# Fitting a nanobody to a DUF4332 protein

How does a binder cover a surface that is both charged and greasy? Our site, on a DUF4332 domain-containing protein from Bacteroidota, sets helices bearing glutamate, lysine and glutamine beside a loop carrying leucine, proline and tryptophan. Burying nonpolar groups pays, but burying a charge without a partner costs.

Target sequence: MTGKTTIQEVLLFPQMKPENVQKKDSAERYTEIGVPTEWVEPLQKLGYDMVDKLKGLNPNKLHQDLCGYNKKNKLGLANPTKEMVEQWCLDPWD

Starting nanobody: QVQLQESGGGLVQPGGSLRLSCAASGSGYRVLAMGWYRQDPGKGRELVALITILDLQRYAGSVKGRFTISRDNAKNTVYLEMSSLKPEDTAVYYCNAIMRDDNDDMGQFWGQGTQVTVSS

The predicted pose of the binder on its target:
Amino acid sequence: MTGKTTIQEVLLFPQMKPENVQKKDSAERYTEIGVPTEWVEPLQKLGYDMVDKLKGLNPNKLHQDLCGYNKKNKLGLANPTKEMVEQWCLDPWD
Amino acid sequence: QVQLQESGGGLVQPGGSLRLSCAASGSGYRVLAMGWYRQDPGKGRELVALITILDLQRYAGSVKGRFTISRDNAKNTVYLEMSSLKPEDTAVYYCNAIMRDDNDDMGQFWGQGTQVTVSS
């Protein structure tokens, strides 16, 4: 009875996590709305791990936050333009 | 003020084609995107196609491959080329423009709608 129910349940516990719930969208979801590939991970780390979370945000505020994040964390990325961020925040799928 | 004028709707047989046009006029706004929604009576509007000022195009899954949206910036006009039309495409089609005014406030503007009927 060594290695019994408890060990099996621990192994099953990680396997039973809902993989879908965890959820970050694939990079393709972001590039489809015009997010440059290098900005996908920073957006997700800032809490925008689903494209739907960008919908309806204030794009001026988001733009400022992205530029500040780039500088504070010394990412060395090209900042998005305000127009690009406006596009990301559109909600074309009502 | 902004006005959207649609044209090009009508009755067509299944498998047929139509071209919708929408011309925007007015001042004091900056266009971010234009597109087309459609609506059956008593139901909500659904997006059909959208094109942004950066030329990103988006389509509803049900029309992808059959419909093409385009812009003519010289005429401030958006077009929807519809092909391989099906009875389920029957709806009132509304032009939509998403704009920012001089105060950076967002707004949407809508046309009056044009009927598309696909029927034998």

All structures here are computed, and the effect of each change is inferred from those predictions rather than measured. Numbering runs sequentially along each chain, without an antibody scheme.

At the start, the binder's R30 (CDR1) and R100 (CDR3) form salt bridges with target E86, and its I98 rests on target L90. CDR2 lies across target E32, I33, M84, Q87, P92 and W93. Each variant is compared with the parent sequence, the best design so far. Replacements always refer to the binder.

## 1. Positions 50, 54 and 58

Problem: Suppose someone swaps in L50R/L54F/R58K. Is that an upgrade for predicted binding?

Solution: No, a large downgrade, with no reliable binding pose. In the parent's CDR2, L50 touches target P92, L54 meets target M84 and Q87, and R58 lies against target W93. Putting a charge against proline may be costly, but any of these replacements could be responsible.

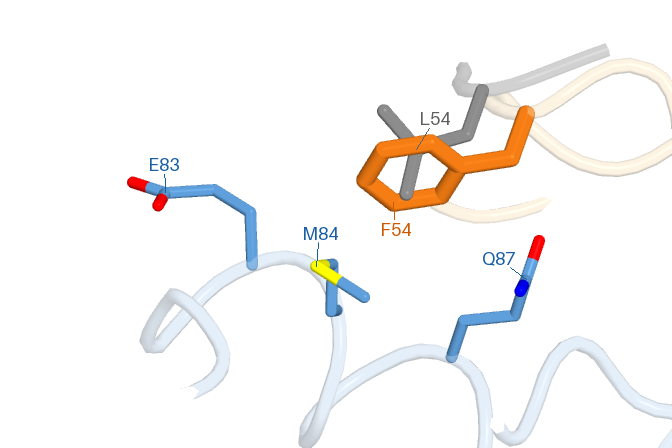
L54F beside target E83, M84 and Q87, with the old side chain gray, the new one orange and target residues blue. Dashes in these pictures mark polar contacts in a single prediction; the text follows the consensus of the predictions, so the two can differ.

## 2. Positions 54 and 58

Problem: Would you expect L54P/R58H to destabilise the binder–target complex?

Solution: Yes, it is likely destabilised severely, and no convincing pose emerges. Proline constrains the backbone and lacks leucine's reach toward target M84, while histidine is shorter than the arginine covering target W93. Either could undermine CDR2.

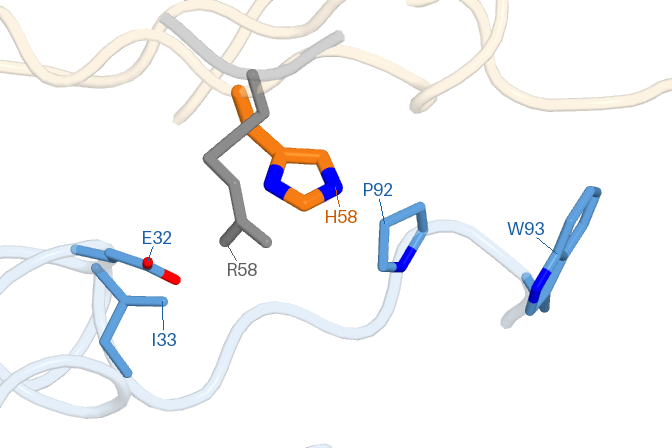
R58H with target E32, I33, P92 and W93.

## 3. Positions 30, 50 and 52

Problem: How would you characterise the binding outcome of R30S/L50F/T52S?

Solution: Predicted binding improves. Binder S30 gives up the salt bridge to target E86, so that pairing looks dispensable. F50 keeps the contact with target P92, and aromatic rings often suit proline. S52 retains the hydrogen bond to target Q87 and also touches W93.

In CDR3, D104 now meets target N60 and pairs with K82, although binder R100 also nears that positive charge. No single replacement can take the credit, and all three enter the parent sequence.

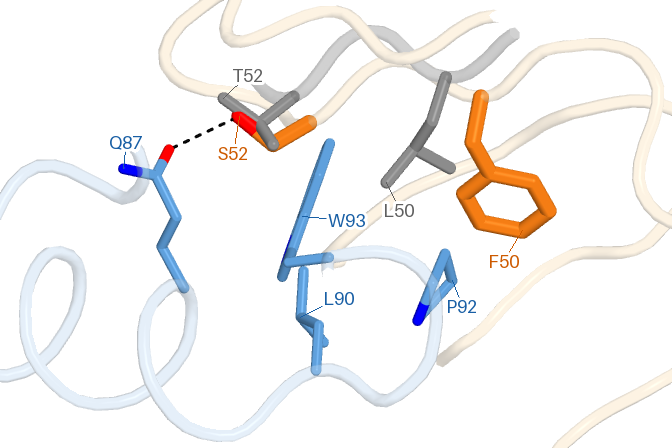
T52S and L50F with target Q87, L90, P92 and W93.

## 4. Positions 54 and 56

Problem: If someone swaps in L54F/L56F, is predicted binding upgraded?

Solution: No, it is sharply downgraded, leaving the pose uncertain. These CDR2 leucines flank target Q87, with L54 also touching target M84 and L56 touching target I33 and W93. Two rigid rings may be too much to fit together.

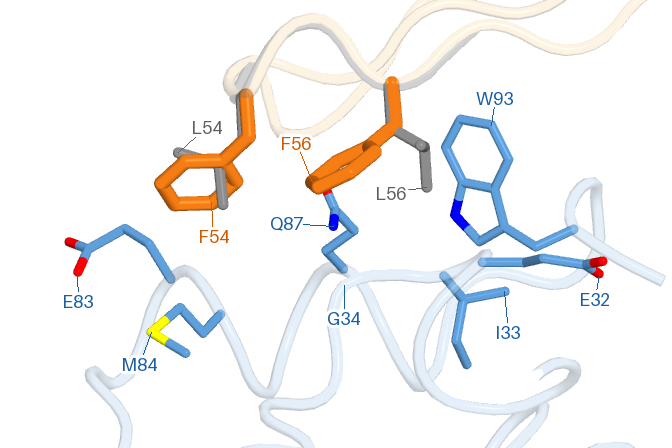
L56F and L54F laid onto the parent's pose, near target I33, M84, Q87 and W93.

## 5. Positions 52, 54 and 56

Problem: Would you expect S52G/L54I/L56I to destabilise the complex?

Solution: Yes, it is likely destabilised. Glycine has no hydroxyl, so the hydrogen bond from position 52 to target Q87 disappears. I54 keeps its neighbours and adds target E83, but I56 leaves target Q87 and W93, touching I33 and G34 instead. Binder D104 also lets go of target N60.

New links, including a backbone hydrogen bond from binder I53 to target Q87 and a salt bridge from binder R58 to target E32, apparently fail to compensate.

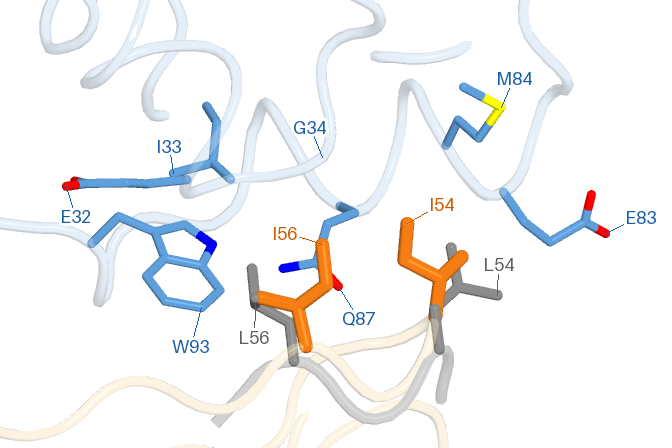
L56I and L54I with target I33, G34, E83, M84, Q87 and W93.

## 6. Positions 98, 100 and 108

Problem: What is the binding outcome of I98T/R100D/Q108E, all in CDR3?

Solution: Predicted binding is badly impaired, with no dependable pose. Threonine offers less nonpolar surface where I98 covers target L90 and P92. Aspartate replaces the salt-bridge partner of target E86 with a like charge. Both are plausible causes, whereas Q108 has no stable contact to lose.

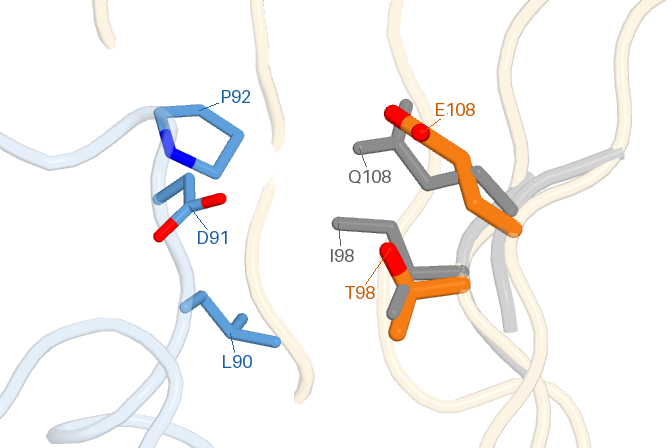
I98T and Q108E laid onto the parent's pose, near target L90, D91 and P92.

## 7. Positions 52, 53 and 54

Problem: Suppose we introduce S52T/I53G/L54F. Is that a predicted upgrade?

Solution: No, a steep downgrade without a trustworthy pose. Threonine already bonds to target Q87 in the starting design, making it the weakest suspect. I53 only grazes target E83, but glycine could loosen CDR2, and F54 may fit poorly against target M84.

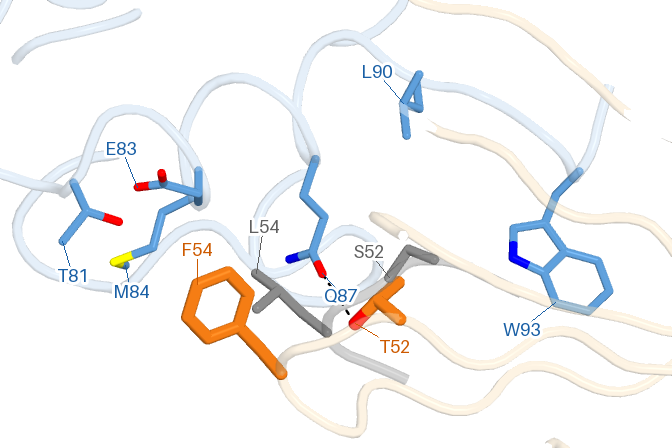
L54F and S52T with target E83, M84, Q87, L90 and W93.

## 8. Positions 32 and 56

Problem: Would you expect L32I/L56K to destabilise the complex?

Solution: Yes, the prediction is much worse and settles on no clear pose. Binder L32, in CDR1, contacts target E86 and L90, and isoleucine preserves its nonpolar character. The harsher change is probably lysine, which brings a charge to where L56 meets target I33, Q87 and W93.

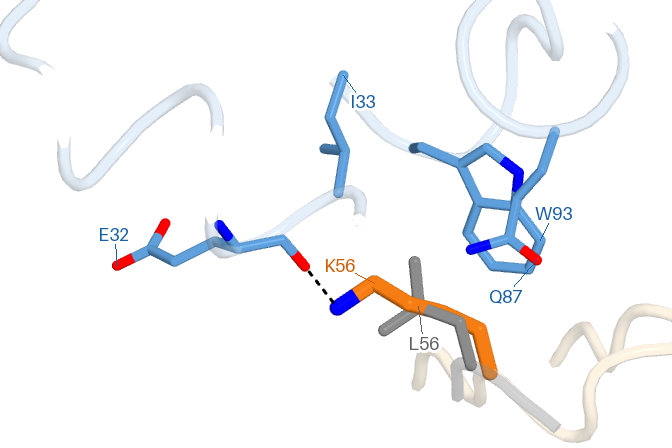
L56K with target E32, I33, Q87 and W93.

## 9. Positions 32 and 54

Problem: How would you describe the binding outcome of L32E/L54V?

Solution: Predicted binding is heavily impaired, and the placement becomes unreliable. Glutamate at binder position 32 would face acidic E86 and nonpolar L90 on the target, suiting neither. Valine may also be too short to replace leucine against target M84 and Q87.

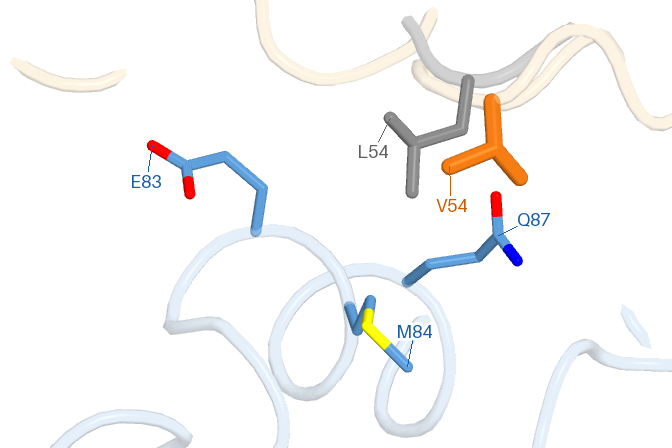
L54V laid onto the parent's pose, near target E83, M84 and Q87.

## 10. Positions 52 and 105

Problem: Say someone swaps in S52T/D105N. Is that an upgrade for predicted binding?

Solution: Yes, an upgrade, and both replacements join the parent sequence. The restored T52 keeps the hydrogen bond to target Q87 but loses touch with W93, and binder L32 slips off target L90. Position 105 in CDR3 has no lasting contact before or after.

These contacts do not explain the gain. Removing a negative charge near an acidic surface might help, but that is conjecture.

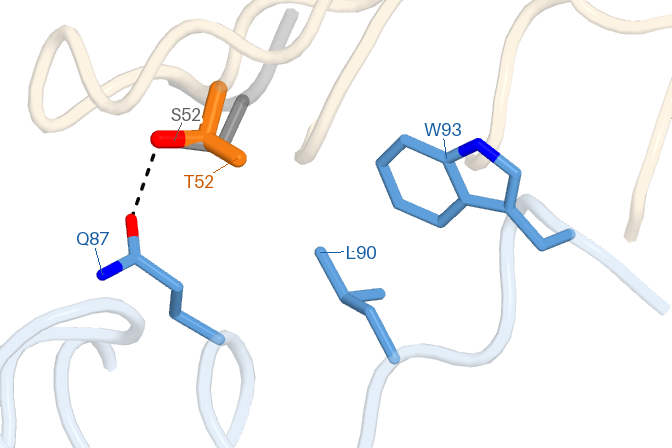
S52T with target Q87, L90 and W93.

## 11. Positions 50, 105 and 106

Problem: Would you expect F50L/N105E/M106L to destabilise the complex?

Solution: Yes, it is likely destabilised a great deal, and the binder shifts. Position 50 trades target P92 for W93. L106 only brushes target P59, which methionine packs against, and E105 restores a negative charge without finding a partner. Poorer coverage of the prolines is a plausible cause.

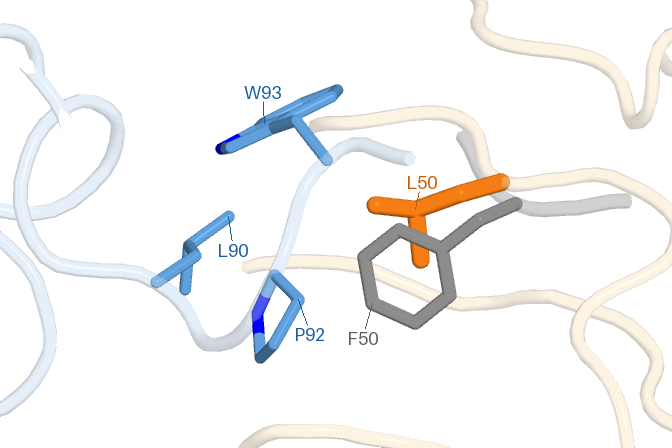
F50L with target L90, P92 and W93.

## 12. Positions 107 and 108

Problem: What binding outcome would you assign to G107P/Q108H in CDR3?

Solution: Improved predicted binding, so both replacements are carried forward. Neither original residue holds a steady contact. P107 still has none, and H108 only skims target D91.

The pose moves, however, bringing binder F50 onto target W93 and binder M106 onto target C89. Proline may stiffen CDR3 in a useful shape, though its effect cannot be separated from histidine's.

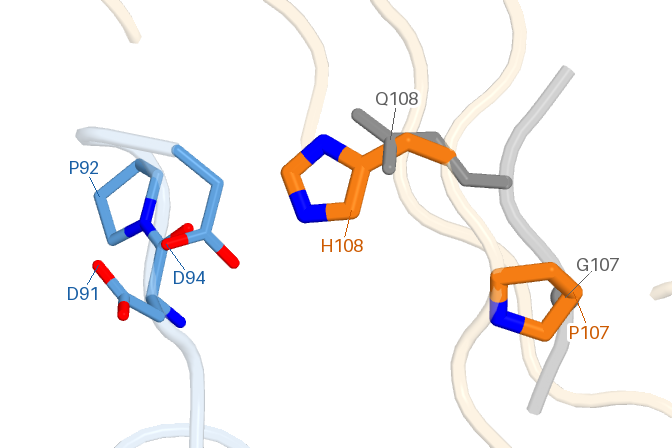
Q108H and G107P with target D91, P92 and D94.

## 13. Positions 53 and 54

Problem: Suppose we make I53E/L54V. Does predicted binding get an upgrade?

Solution: No, a major downgrade, with no credible pose. Glutamate at position 53 would sit near target E83, inviting repulsion. Valine shortens a side chain that now spans target E83, M84 and Q87. The two effects cannot be told apart.

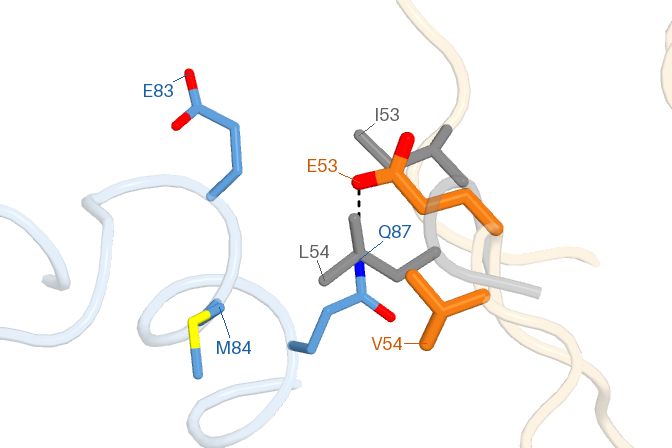
L54V and I53E with target E83, M84 and Q87.

## 14. Positions 32, 56 and 100

Problem: Would you expect L32I/L56F/R100Q to destabilise the complex?

Solution: Yes, it is likely destabilised, despite broader contact. Binder I32 adds target E86 to L90, and F56 adds target G34 and W93 to I33 and Q87. Q100 avoids the like charge of target K82 but reduces the salt bridge with E86 to a hydrogen bond, which may outweigh the extra packing.

Because a pose survives, neither L32I nor L56F invariably abolishes it.

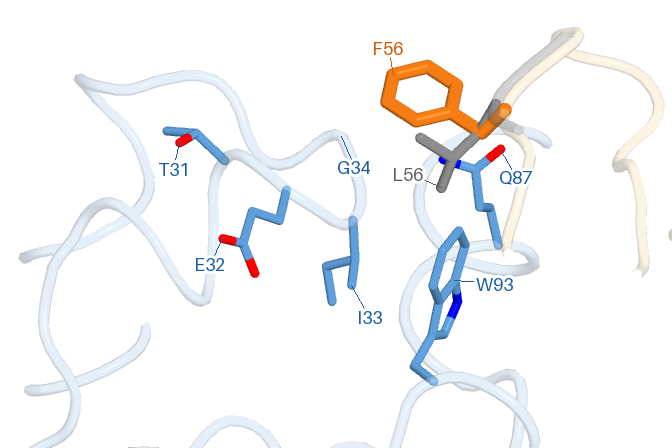
L56F with target I33, G34, Q87 and W93.

## 15. Positions 32 and 100

Problem: How would you characterise the binding outcome of L32F/R100H?

Solution: Predicted binding is impaired. H100 hydrogen-bonds to target E86 in place of the salt bridge. F32 spreads from target L90 onto E86 and Q87, and binder M106 also reaches E86.

Meanwhile, binder F50 and R58 lose target W93, and binder I98 loses target L90. Packing around the glutamate seems a poor exchange for the charge pair and those loop contacts.

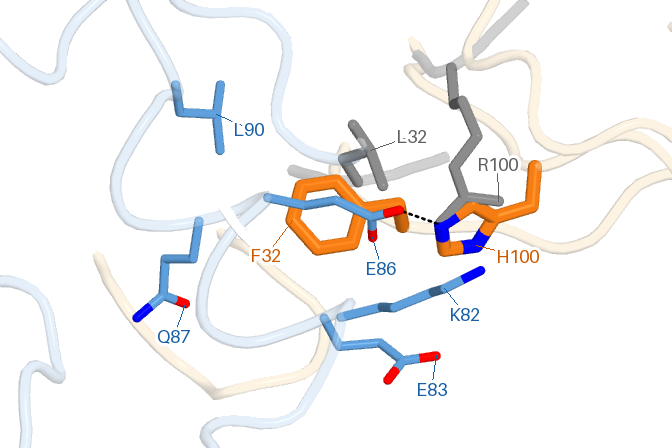
L32F and R100H with target K82, E86, Q87 and L90.

## 16. Positions 53, 56 and 100

Problem: Suppose someone swaps in I53F/L56F/R100E. Is that an upgrade for predicted binding?

Solution: No, a large downgrade that leaves the pose unresolved. The rings add bulk near target E83, I33 and Q87, while E100 would confront target E86 with a like charge. Both variants with an acid at position 100 lose their pose and both with glutamine or histidine keep one, which suggests repulsion, though other replacements accompany each.

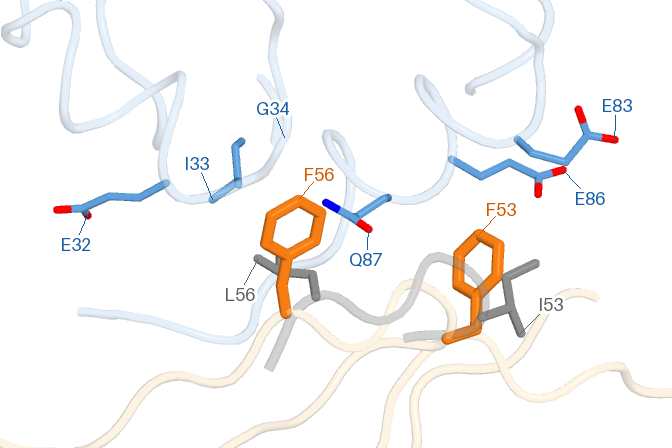
L56F and I53F with target I33, E83, E86 and Q87.

## The resulting design

The best design is variant 12, which differs from the start by R30S/L50F/D105N/G107P/Q108H. Its predicted binding is far better, and its modelled interface is moderately confident.

Final nanobody: QVQLQESGGGLVQPGGSLRLSCAASGSGYSVLAMGWYRQDPGKGRELVAFITILDLQRYAGSVKGRFTISRDNAKNTVYLEMSSLKPEDTAVYYCNAIMRDDNDNMPHFWGQGTQVTVSS

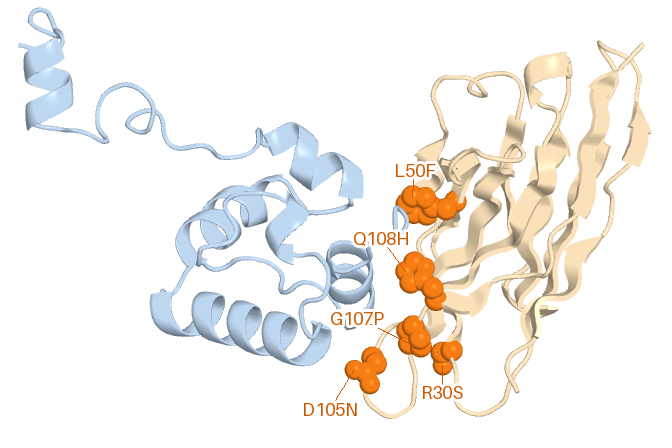
The whole final complex, with the target pale blue, the binder pale orange and side chains that differ from the start as orange spheres.

## What this target wants

The predictions favor nonpolar cover for the target's loop: binder F50 on P92 and W93, I98 on L90 and P92, L32 on L90, and M106 on P59, C89 and L90. Binder R58 and framework L47 also lie against target W93, while framework Y37 hydrogen-bonds to the backbone of target P92.

Around target Q87, they favor a small hydroxyl side chain at binder position 52, flanked by leucines at 54 and 56. Every variant that replaces either leucine fares worse, although none does so in isolation.

Among the charges, they favor binder R100 paired with target E86, and binder D104 with target K82 and N60. Neutral N105 and the P107/H108 pair accompany gains despite little direct contact.

The changes to avoid, on these predictions, are acids at binder positions 32, 53 and 100, positive charges at 50 and 56, and extra bulk that comes at the expense of the E86 salt bridge or the grip on the target's loop.